Designing a minibinder against KdsC

The target was KdsC, a 3-deoxy-D-manno-octulosonate 8-phosphate phosphatase from Verrucomicrobiota. Its site consisted of a β-hairpin with backbone available for pairing, neighbouring loops, and a largely polar helix.

Target sequence: MRQRLARVKLLLCDVDGVLTDGRVFMGNGSEFKAFSIQDGLGLRLLQKAGVKLGWISARPSAVTTQRAEDLKVDFLIQDKGSKVVAAEGLRAQLGLGWEEICFVGDDLVDLGLLRRVGLPVVVANGIAEAKALAAWVTQASGGHGAVREVATAILKAQGRWDALVAEFSA

Starting minibinder, 67 residues: MVEAVREAVSEVYRREYGDRLLSVRAERLRDLLYRAYVRYRRGDDIIDLVVYVLVDADGNISGNYRQ

Predicted complex (target, then binder):
């Protein structure tokens, strides 16, 4: 586990059910989604440590686009295509091996990518079939700190956490 | 419209959290896009959410939960 976390250079996240609790309030052209602020800090700290961020969603959403912009997410893919195809494209673009990629998922559409990445992670609220592929299932649920939990584990395994604690304690 | 967004977001989270909902603040980002900050209590912890809201062309914020 610790060695897999130490190798991570790209963190890929599903959005709905991972960065959110999976609830989307929608109407006639209206929409809102809620994100964890704690996840946001964790993601920014990963970027500061040199880990790239990618969000992959099968559902285009202007509210997701805005959250990604606010956090300066490196790659946002919201087309209806395969998540495996999208992740392969990013892997090739960045020159990474699968062992350098962590993916956090929750549902059926994530199974293909969970089988391929070096560090498959599933949130507490994920389906049993996804959890069966996970190297790790988070204690926190999506939208409630699951991604912060993953970010913290990566930072600790890469030897970056203590310096961050010292920096924020000053 | 900012107040309407704040009230709509407050209504959603008041139904879920009741008196554990501590505050909701909202602001306009641009056009029909808004952002709200929700704070609520979960046991001894204070939890913060950021909520992004797209209103419809008529200025309405109505809809159904989906996953």
């Amino acid at each position: 586990m610790r060695q897999r976390l130490a190798r991570v250079k790209l963190l890929l996240c599903d959005v709905d059910g991972v960065l959110t609790d999976g609830r989307v309030f929608m109407g006639n052209g209206s929409e809102f989604k809620a994100f964890s602020i704690q996840d946001g800090l964790g993601l920014r700290l990963l970027q500061k440590a040199g880990v790239k961020l990618g969000w992959i969603s099968a559902r285009p959403s202007a509210v997701t686009t805005q959250r990604a912009e606010d956090l300066k997410v490196d790659f946002l893919i919201q087309d209806k295509g395969s998540k495996v195809v999208a992740a392969e494209g990013l892997r090739a673009q960045l020159g990474l091996g699968w062992e350098e990629i962590c993916f956090v998922g929750d549902d059926l559409v994530d199974l293909g990518l969970l089988r391929r990445v070096g560090l498959p992670v599933v949130v507490a609220n994920g389906i049993a079939e996804a959890k069966a592929l996970a190297a790790w299932v988070t204690q926190a649920s999506g939208g409630h700190g699951a991604v912060r939990e993953v970010a913290t584990a990566i930072l600790k395994a890469q030897g970056r956490w203590d310096a961050l604690v010292a920096e924020f304690s000053a | 419209m900012v107040e309407a967004v704040r009230e709509a977001v407050s209504e959603v989270y008041r139904r879920e959290y009741g008196d554990r909902l501590l505050s909701v603040r909202a602001e306009r980002l641009r056009d029909l896009l808004y952002r709200a900050y929700v704070r609520y209590r979960r046991g001894d912890d204070i939890i913060d959410l950021v909520v992004y809201v797209l209103v419809d062309a008529d200025g309405n914020i109505s809809g159904n939960y989906r996953q």

All structures and binding effects described here were computed, not measured. In each round, a script made replacements in the parent, the best design so far, and they were carried forward only where stated. Replacements always refer to the binder, and target residues are identified as such.

1. Y13M/R66E left the ranking about level. Glu66, in the binder's tail, kept the backbone hydrogen bond to target Val24 but lost arginine's packing against target Met26, while Gln67 gained contact with target Arg23. Helix position 13 was peripheral with either side chain.

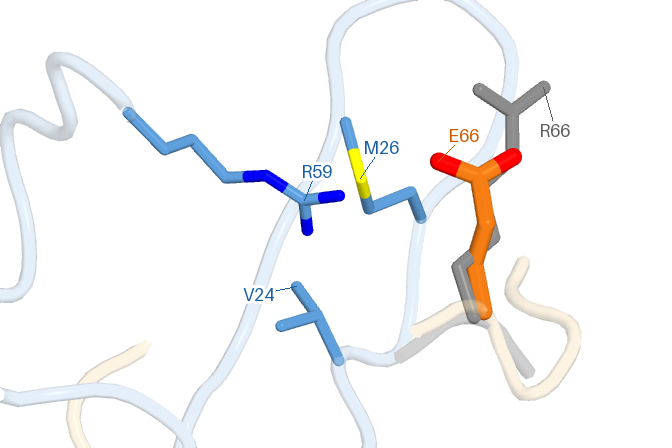
R66E beside target Val24, Met26 and Arg59, with the old side chain gray, the new orange and target residues blue. The close-ups each come from a single predicted structure, whose polar contacts are dashed; only those that persist from model to model count as bonds in the text.

2. V12Y/E16Q made no appreciable predicted difference. On the binder's helix, Tyr12 lay against target Phe32 as valine had, and Gln16 replaced a salt bridge to target Arg23 with a hydrogen bond. A neutral polar partner may suffice there.

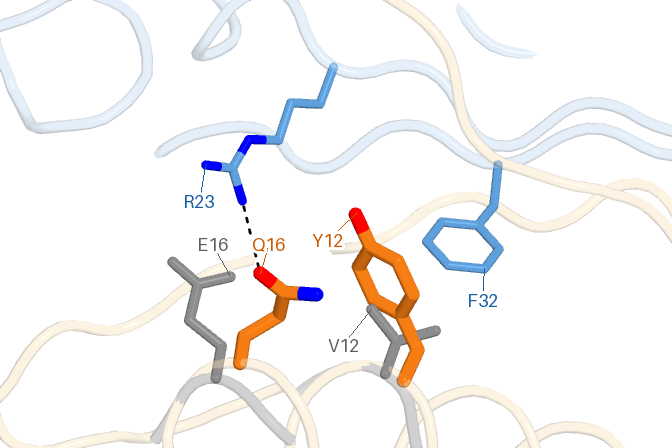
V12Y/E16Q with target Arg23 and Phe32.

3. L54E/S62V was expected to reduce affinity. Glu54, on the third strand, kept its backbone pairing with target Glu31 but brought like charges together. In the following loop, Val62 touched target Phe32 but lost serine's hydrogen bonds to target Gly27 and Ser30. Either change could have been costly.

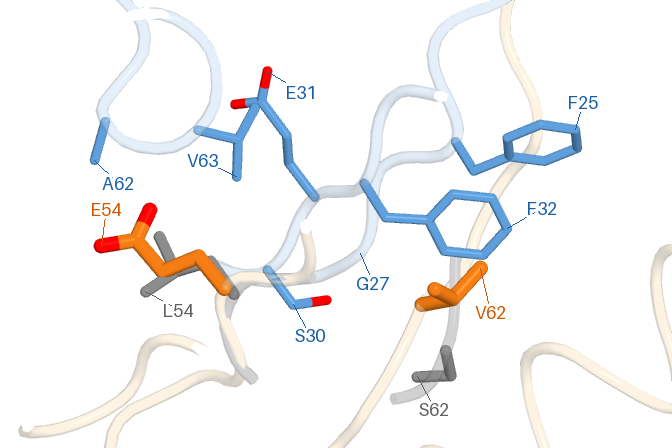
L54E/S62V with target Gly27, Ser30, Glu31 and Phe32.

4. D56N/N64I gave a large predicted loss. In the parent, loop residue Asp56 rested against target Gly29, and Asn64 paired with the backbone of target Met26. The variant could not be placed reliably, leaving the cause unclear.

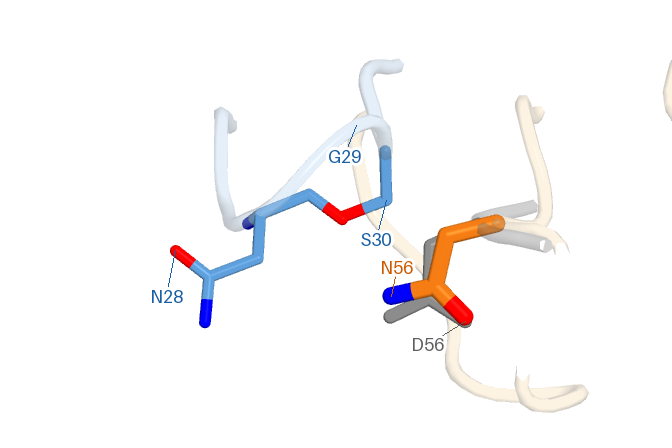
D56N overlaid on the parent's pose, near target Asn28, Gly29 and Ser30.

5. Y52F/N60Y ranked far worse. Phe52, on the third strand, kept most of tyrosine's packing but lacked the hydroxyl that bonded to target Asp70. Loop residue Tyr60 added contacts with target Gly27 and Asn28. The missing bond may have mattered, although the bulkier loop could also have contributed.

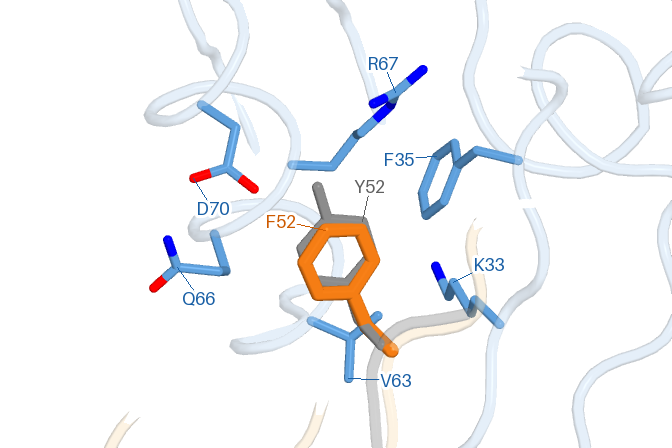
Y52F among target Phe35, Val63, Gln66, Arg67 and Asp70.

6. V50L/V51M produced a predicted loss. On the third strand, Leu50 retained backbone pairing with target Phe35 but stopped packing against it, while Met51 kept valine's partners, target Phe32 and Ala34. Binder Asp48 lost its hold on target Ile37, suggesting that the larger pair disturbed the strand's fit.

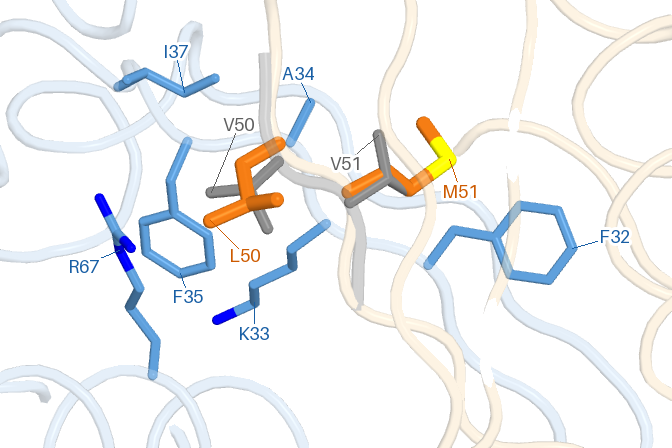
V50L/V51M with target Phe32, Ala34, Phe35 and Ile37.

7. L49I/Y52F ranked worse than the parent. Third-strand position 49 only grazed the target before and after. Phe52 preserved the ring's packing but again lost the hydrogen bond to target Asp70, supporting a role for the hydroxyl without isolating it.

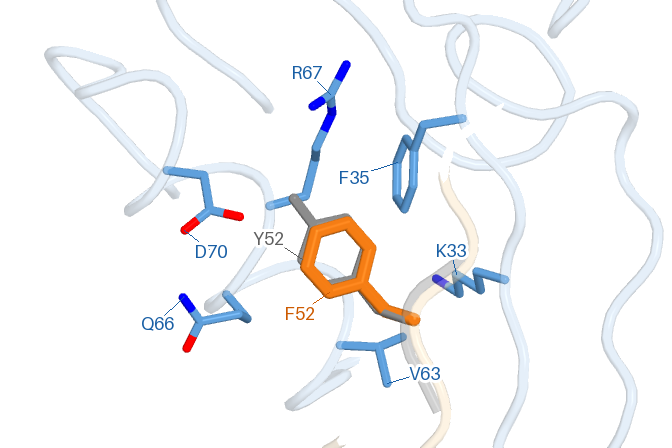
Y52F with target Lys33, Phe35 and Asp70.

8. D48L/N64F was expected to reduce affinity sharply. Asp48 and Asn64 had made backbone hydrogen bonds to target Ile37 and Met26, respectively. Such bonds do not require polar side chains, and no dependable model of the complex emerged to explain the loss.

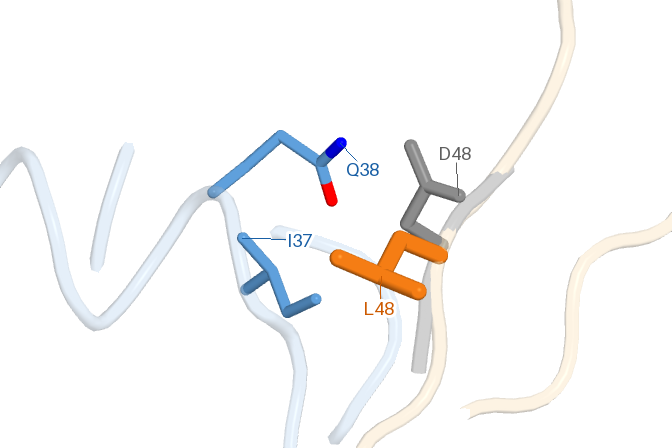
D48L superimposed on the parent's pose, beside target Ile37 and Gln38.

9. L49P/V53K ranked far worse, with no reliable binding arrangement. Proline lacks a backbone amide hydrogen and may have disrupted the third strand. Lysine put a charge where Val53 had made hydrophobic contact with target Phe32, another plausible cost.

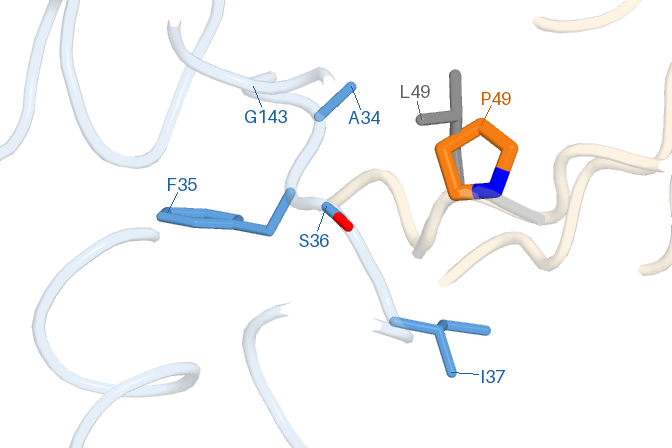
L49P laid onto the parent's pose, near target Ala34, Phe35 and Ile37.

10. Y40H/L54F brought a predicted loss. Second-strand position 40 gave up a marginal contact with target His144, while Phe54 kept the backbone bond to target Glu31. Binder Asp48 lost its backbone bond to target Ile37, though the contacts did not reveal which replacement was responsible.

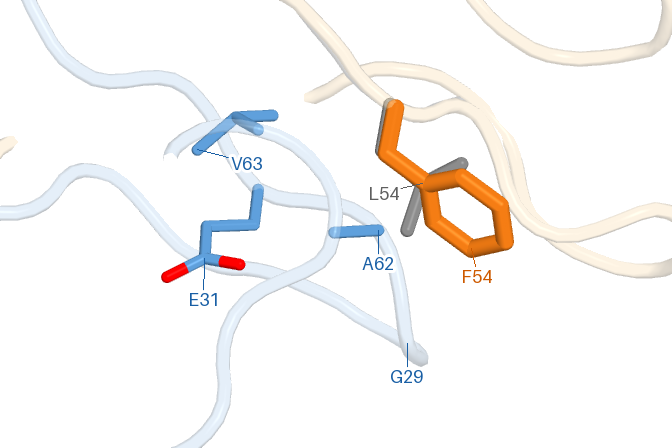
L54F with target Gly29, Glu31, Ala62 and Val63.

11. For Y52W/L54R, the predicted loss was large, and the binder's placement became uncertain. Tyr52 had fitted between target Phe35 and the target helix, where tryptophan may have been too bulky. Arg54 also added length and charge to the pairing strand.

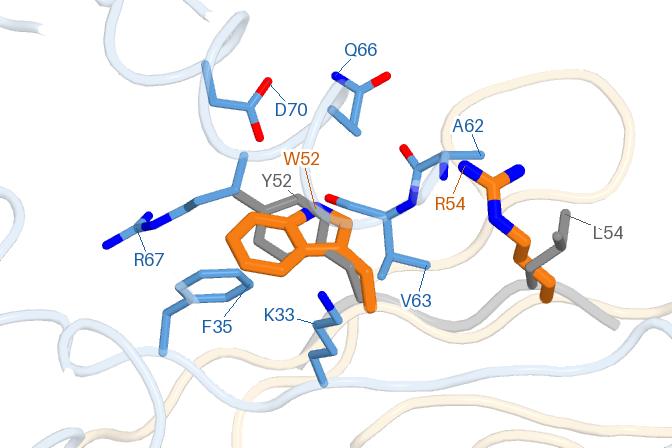
Y52W/L54R overlaid on the parent's pose, with target Phe35, Val63 and Asp70.

12. L29Y/L49I ranked worse. First-strand Tyr29 kept leucine's contact with target Gln66 and added a hydrogen bond to target Glu69, while Ile49 remained peripheral. However, binder Arg30 and Leu33 lost their contacts with Gln66, and Asp48 its backbone bond to target Ile37, possibly outweighing the additions.

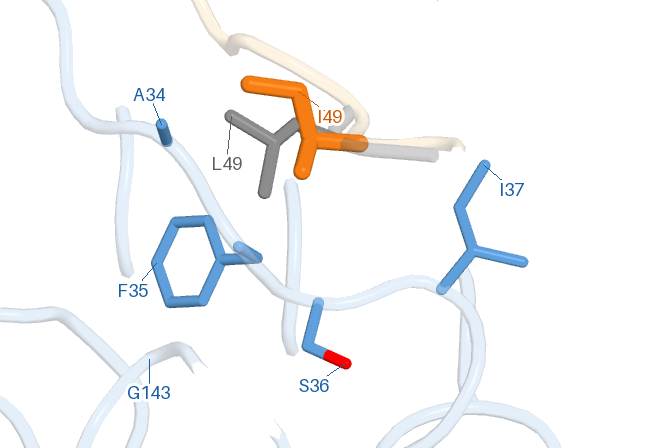
L49I near target Ala34, Phe35 and Ile37.

13. L33G/R35E was expected to reduce affinity greatly and yielded no trustworthy complex. On the second strand, Leu33 had leaned on target Gln66 and Arg35 had formed a salt bridge with target Asp70. Glycine probably loosened the strand, and glutamate may have repelled Asp70.

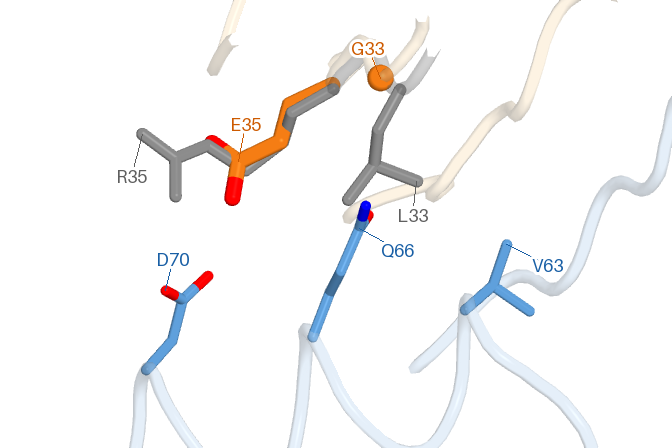
L33G/R35E with target Val63, Gln66 and Asp70.

14. G63A/Y65E ranked better and became the parent. In the tail, Glu65 kept tyrosine's packing against target Arg23 and added target Phe25, while Ala63 made little contact. Binder Ser62 and Tyr52 gained hydrogen bonds to target Met26 and Arg67, respectively. Alanine may have stiffened the loop, or glutamate suited the nearby positive charge.

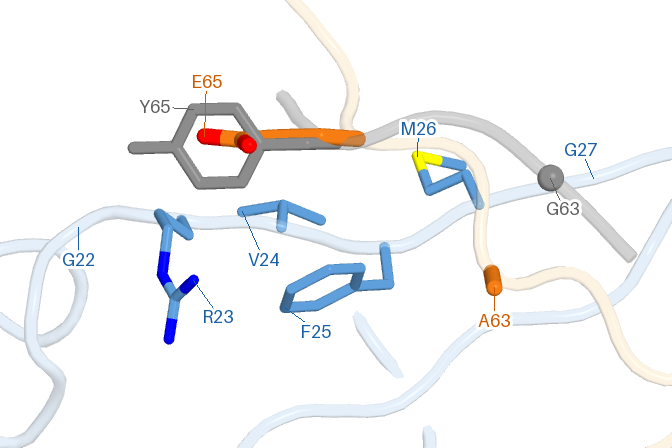
G63A/Y65E with target Arg23, Phe25 and Met26.

15. L49E/L54N ranked about the same as the new parent. Glu49 stayed peripheral, and Asn54 maintained backbone pairing with target Glu31, suggesting that leucine was dispensable. A new hydrogen bond from Asp56 to target Ser30 may have offset losses elsewhere.

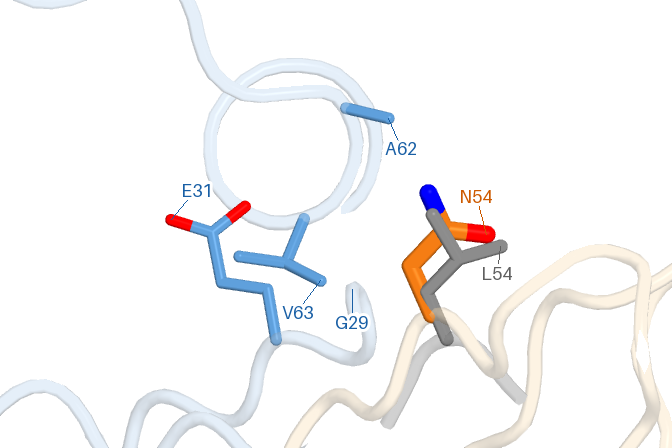
L54N beside target Gly29, Glu31 and Val63.

16. V50L/N64K was expected to enhance affinity and was carried forward. Lys64 restored a backbone bond to target Met26, which Asn64 only brushed in this parent. Leu50 again gave up packing against target Phe35, while Leu49 gained contact with target Ala34. Since V50L also appeared in round 6, the accompanying replacement or the changed parent probably made the difference.

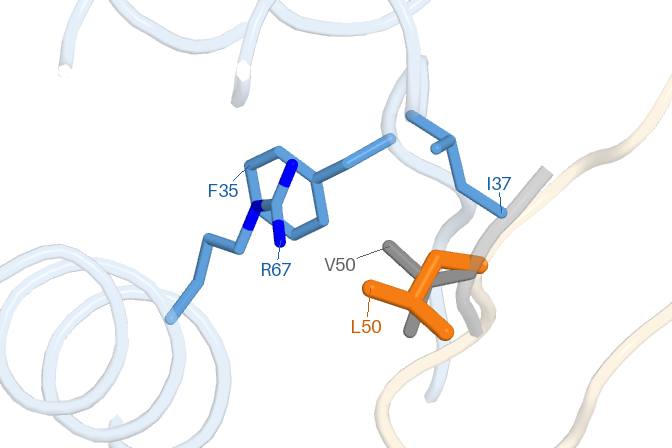
V50L with target Phe35, Ile37 and Arg67.

17. With D48I/R66K, predicted affinity hardly changed. Ile48 packed against target Ile37, which aspartate by now only skimmed. Lys66 kept the backbone bond to target Val24 and avoided arginine's close approach to target Arg59, but lost packing against Val24. These effects may have cancelled.

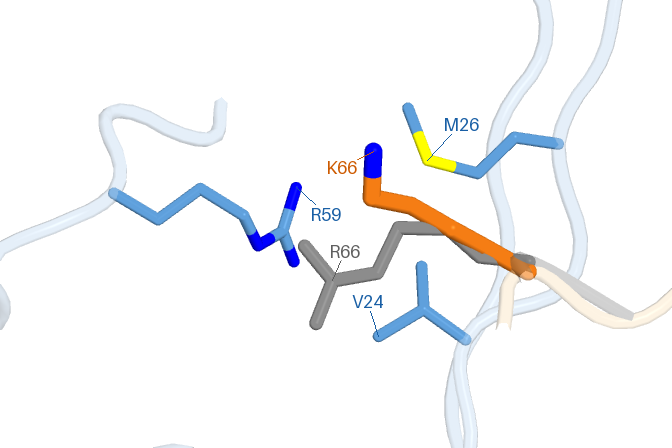
R66K near target Val24, Met26 and Arg59.

18. M1S/I61V gave a predicted gain and was kept. The smaller Val61 retained the loop's contact with target Phe32 and added target Ser30, while position 1 had no lasting contact in either form. A closer loop fit was the likelier explanation, though neither replacement was tested alone.

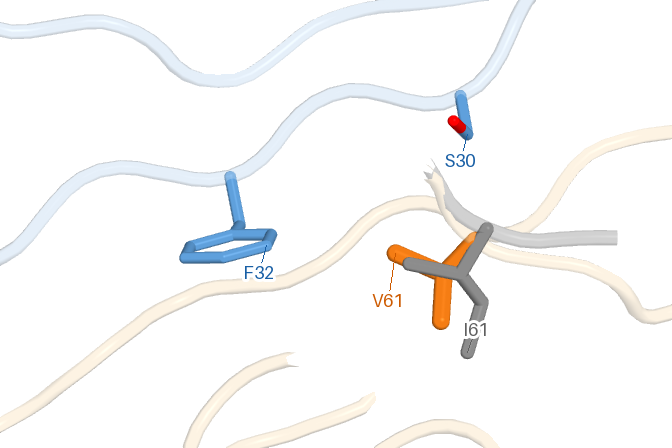
I61V with target Ser30 and Phe32.

19. V61I/S62A ranked far worse. Ile61 lost valine's packing, and Ala62 touched target Met26 and Ser30 without serine's hydrogen bonds to them. Binder Lys64 also lost its backbone bond to Met26. Earlier parents had tolerated Ile61, so losing the serine hydroxyl seemed the more probable cause.

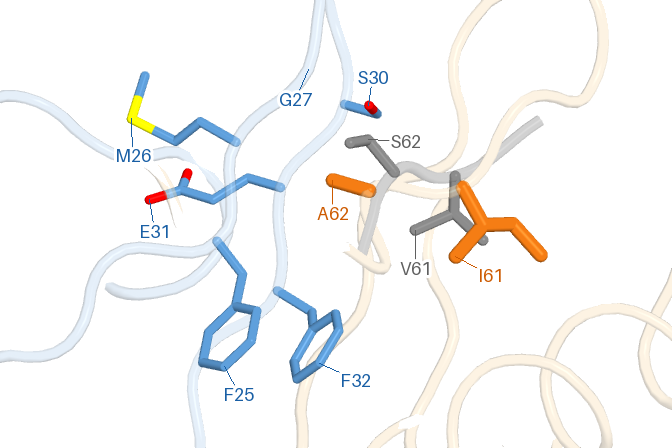
V61I/S62A with target Met26, Ser30 and Phe32.

The best design came from round 18. It carried M1S/V50L/I61V/G63A/N64K/Y65E and ranked far better than the start, with a confidently predicted interface.

Final sequence: SVEAVREAVSEVYRREYGDRLLSVRAERLRDLLYRAYVRYRRGDDIIDLLVYVLVDADGNVSAKERQ

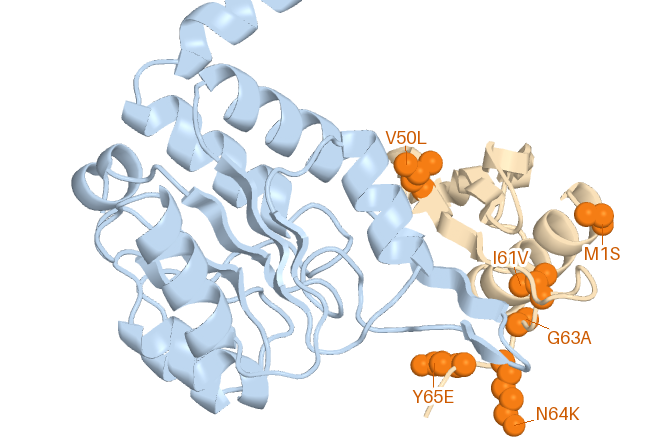
The final complex, with the target pale blue, the binder pale orange and side chains changed from the start as orange spheres.

The predictions favored a binder that paired with both edges of the target hairpin: Leu50, Tyr52 and Leu54 along target Phe35, Lys33 and Glu31, and Lys64 and Arg66 along target Met26 and Val24. Hydrophobic side chains at binder positions 9, 12, 51, 53 and 61 covered target Phe32. Facing the target helix, the favored arrangement had Tyr52 and Arg35 bonding to target Asp70, and leucines 29 and 33 against target Gln66. The preferred loop and tail combined compact Val61 and Ala63, hydrogen-bonding Ser62, and charged Lys64 and Glu65.

Because replacements came in pairs, individual preferences remained inferences. The predictions argued against removing the hydroxyls at binder positions 52 and 62, placing acids at 35 or 54 near the target's own acids, introducing proline at 49 or lysine at 53, and putting bulky hydrophobic residues at 64.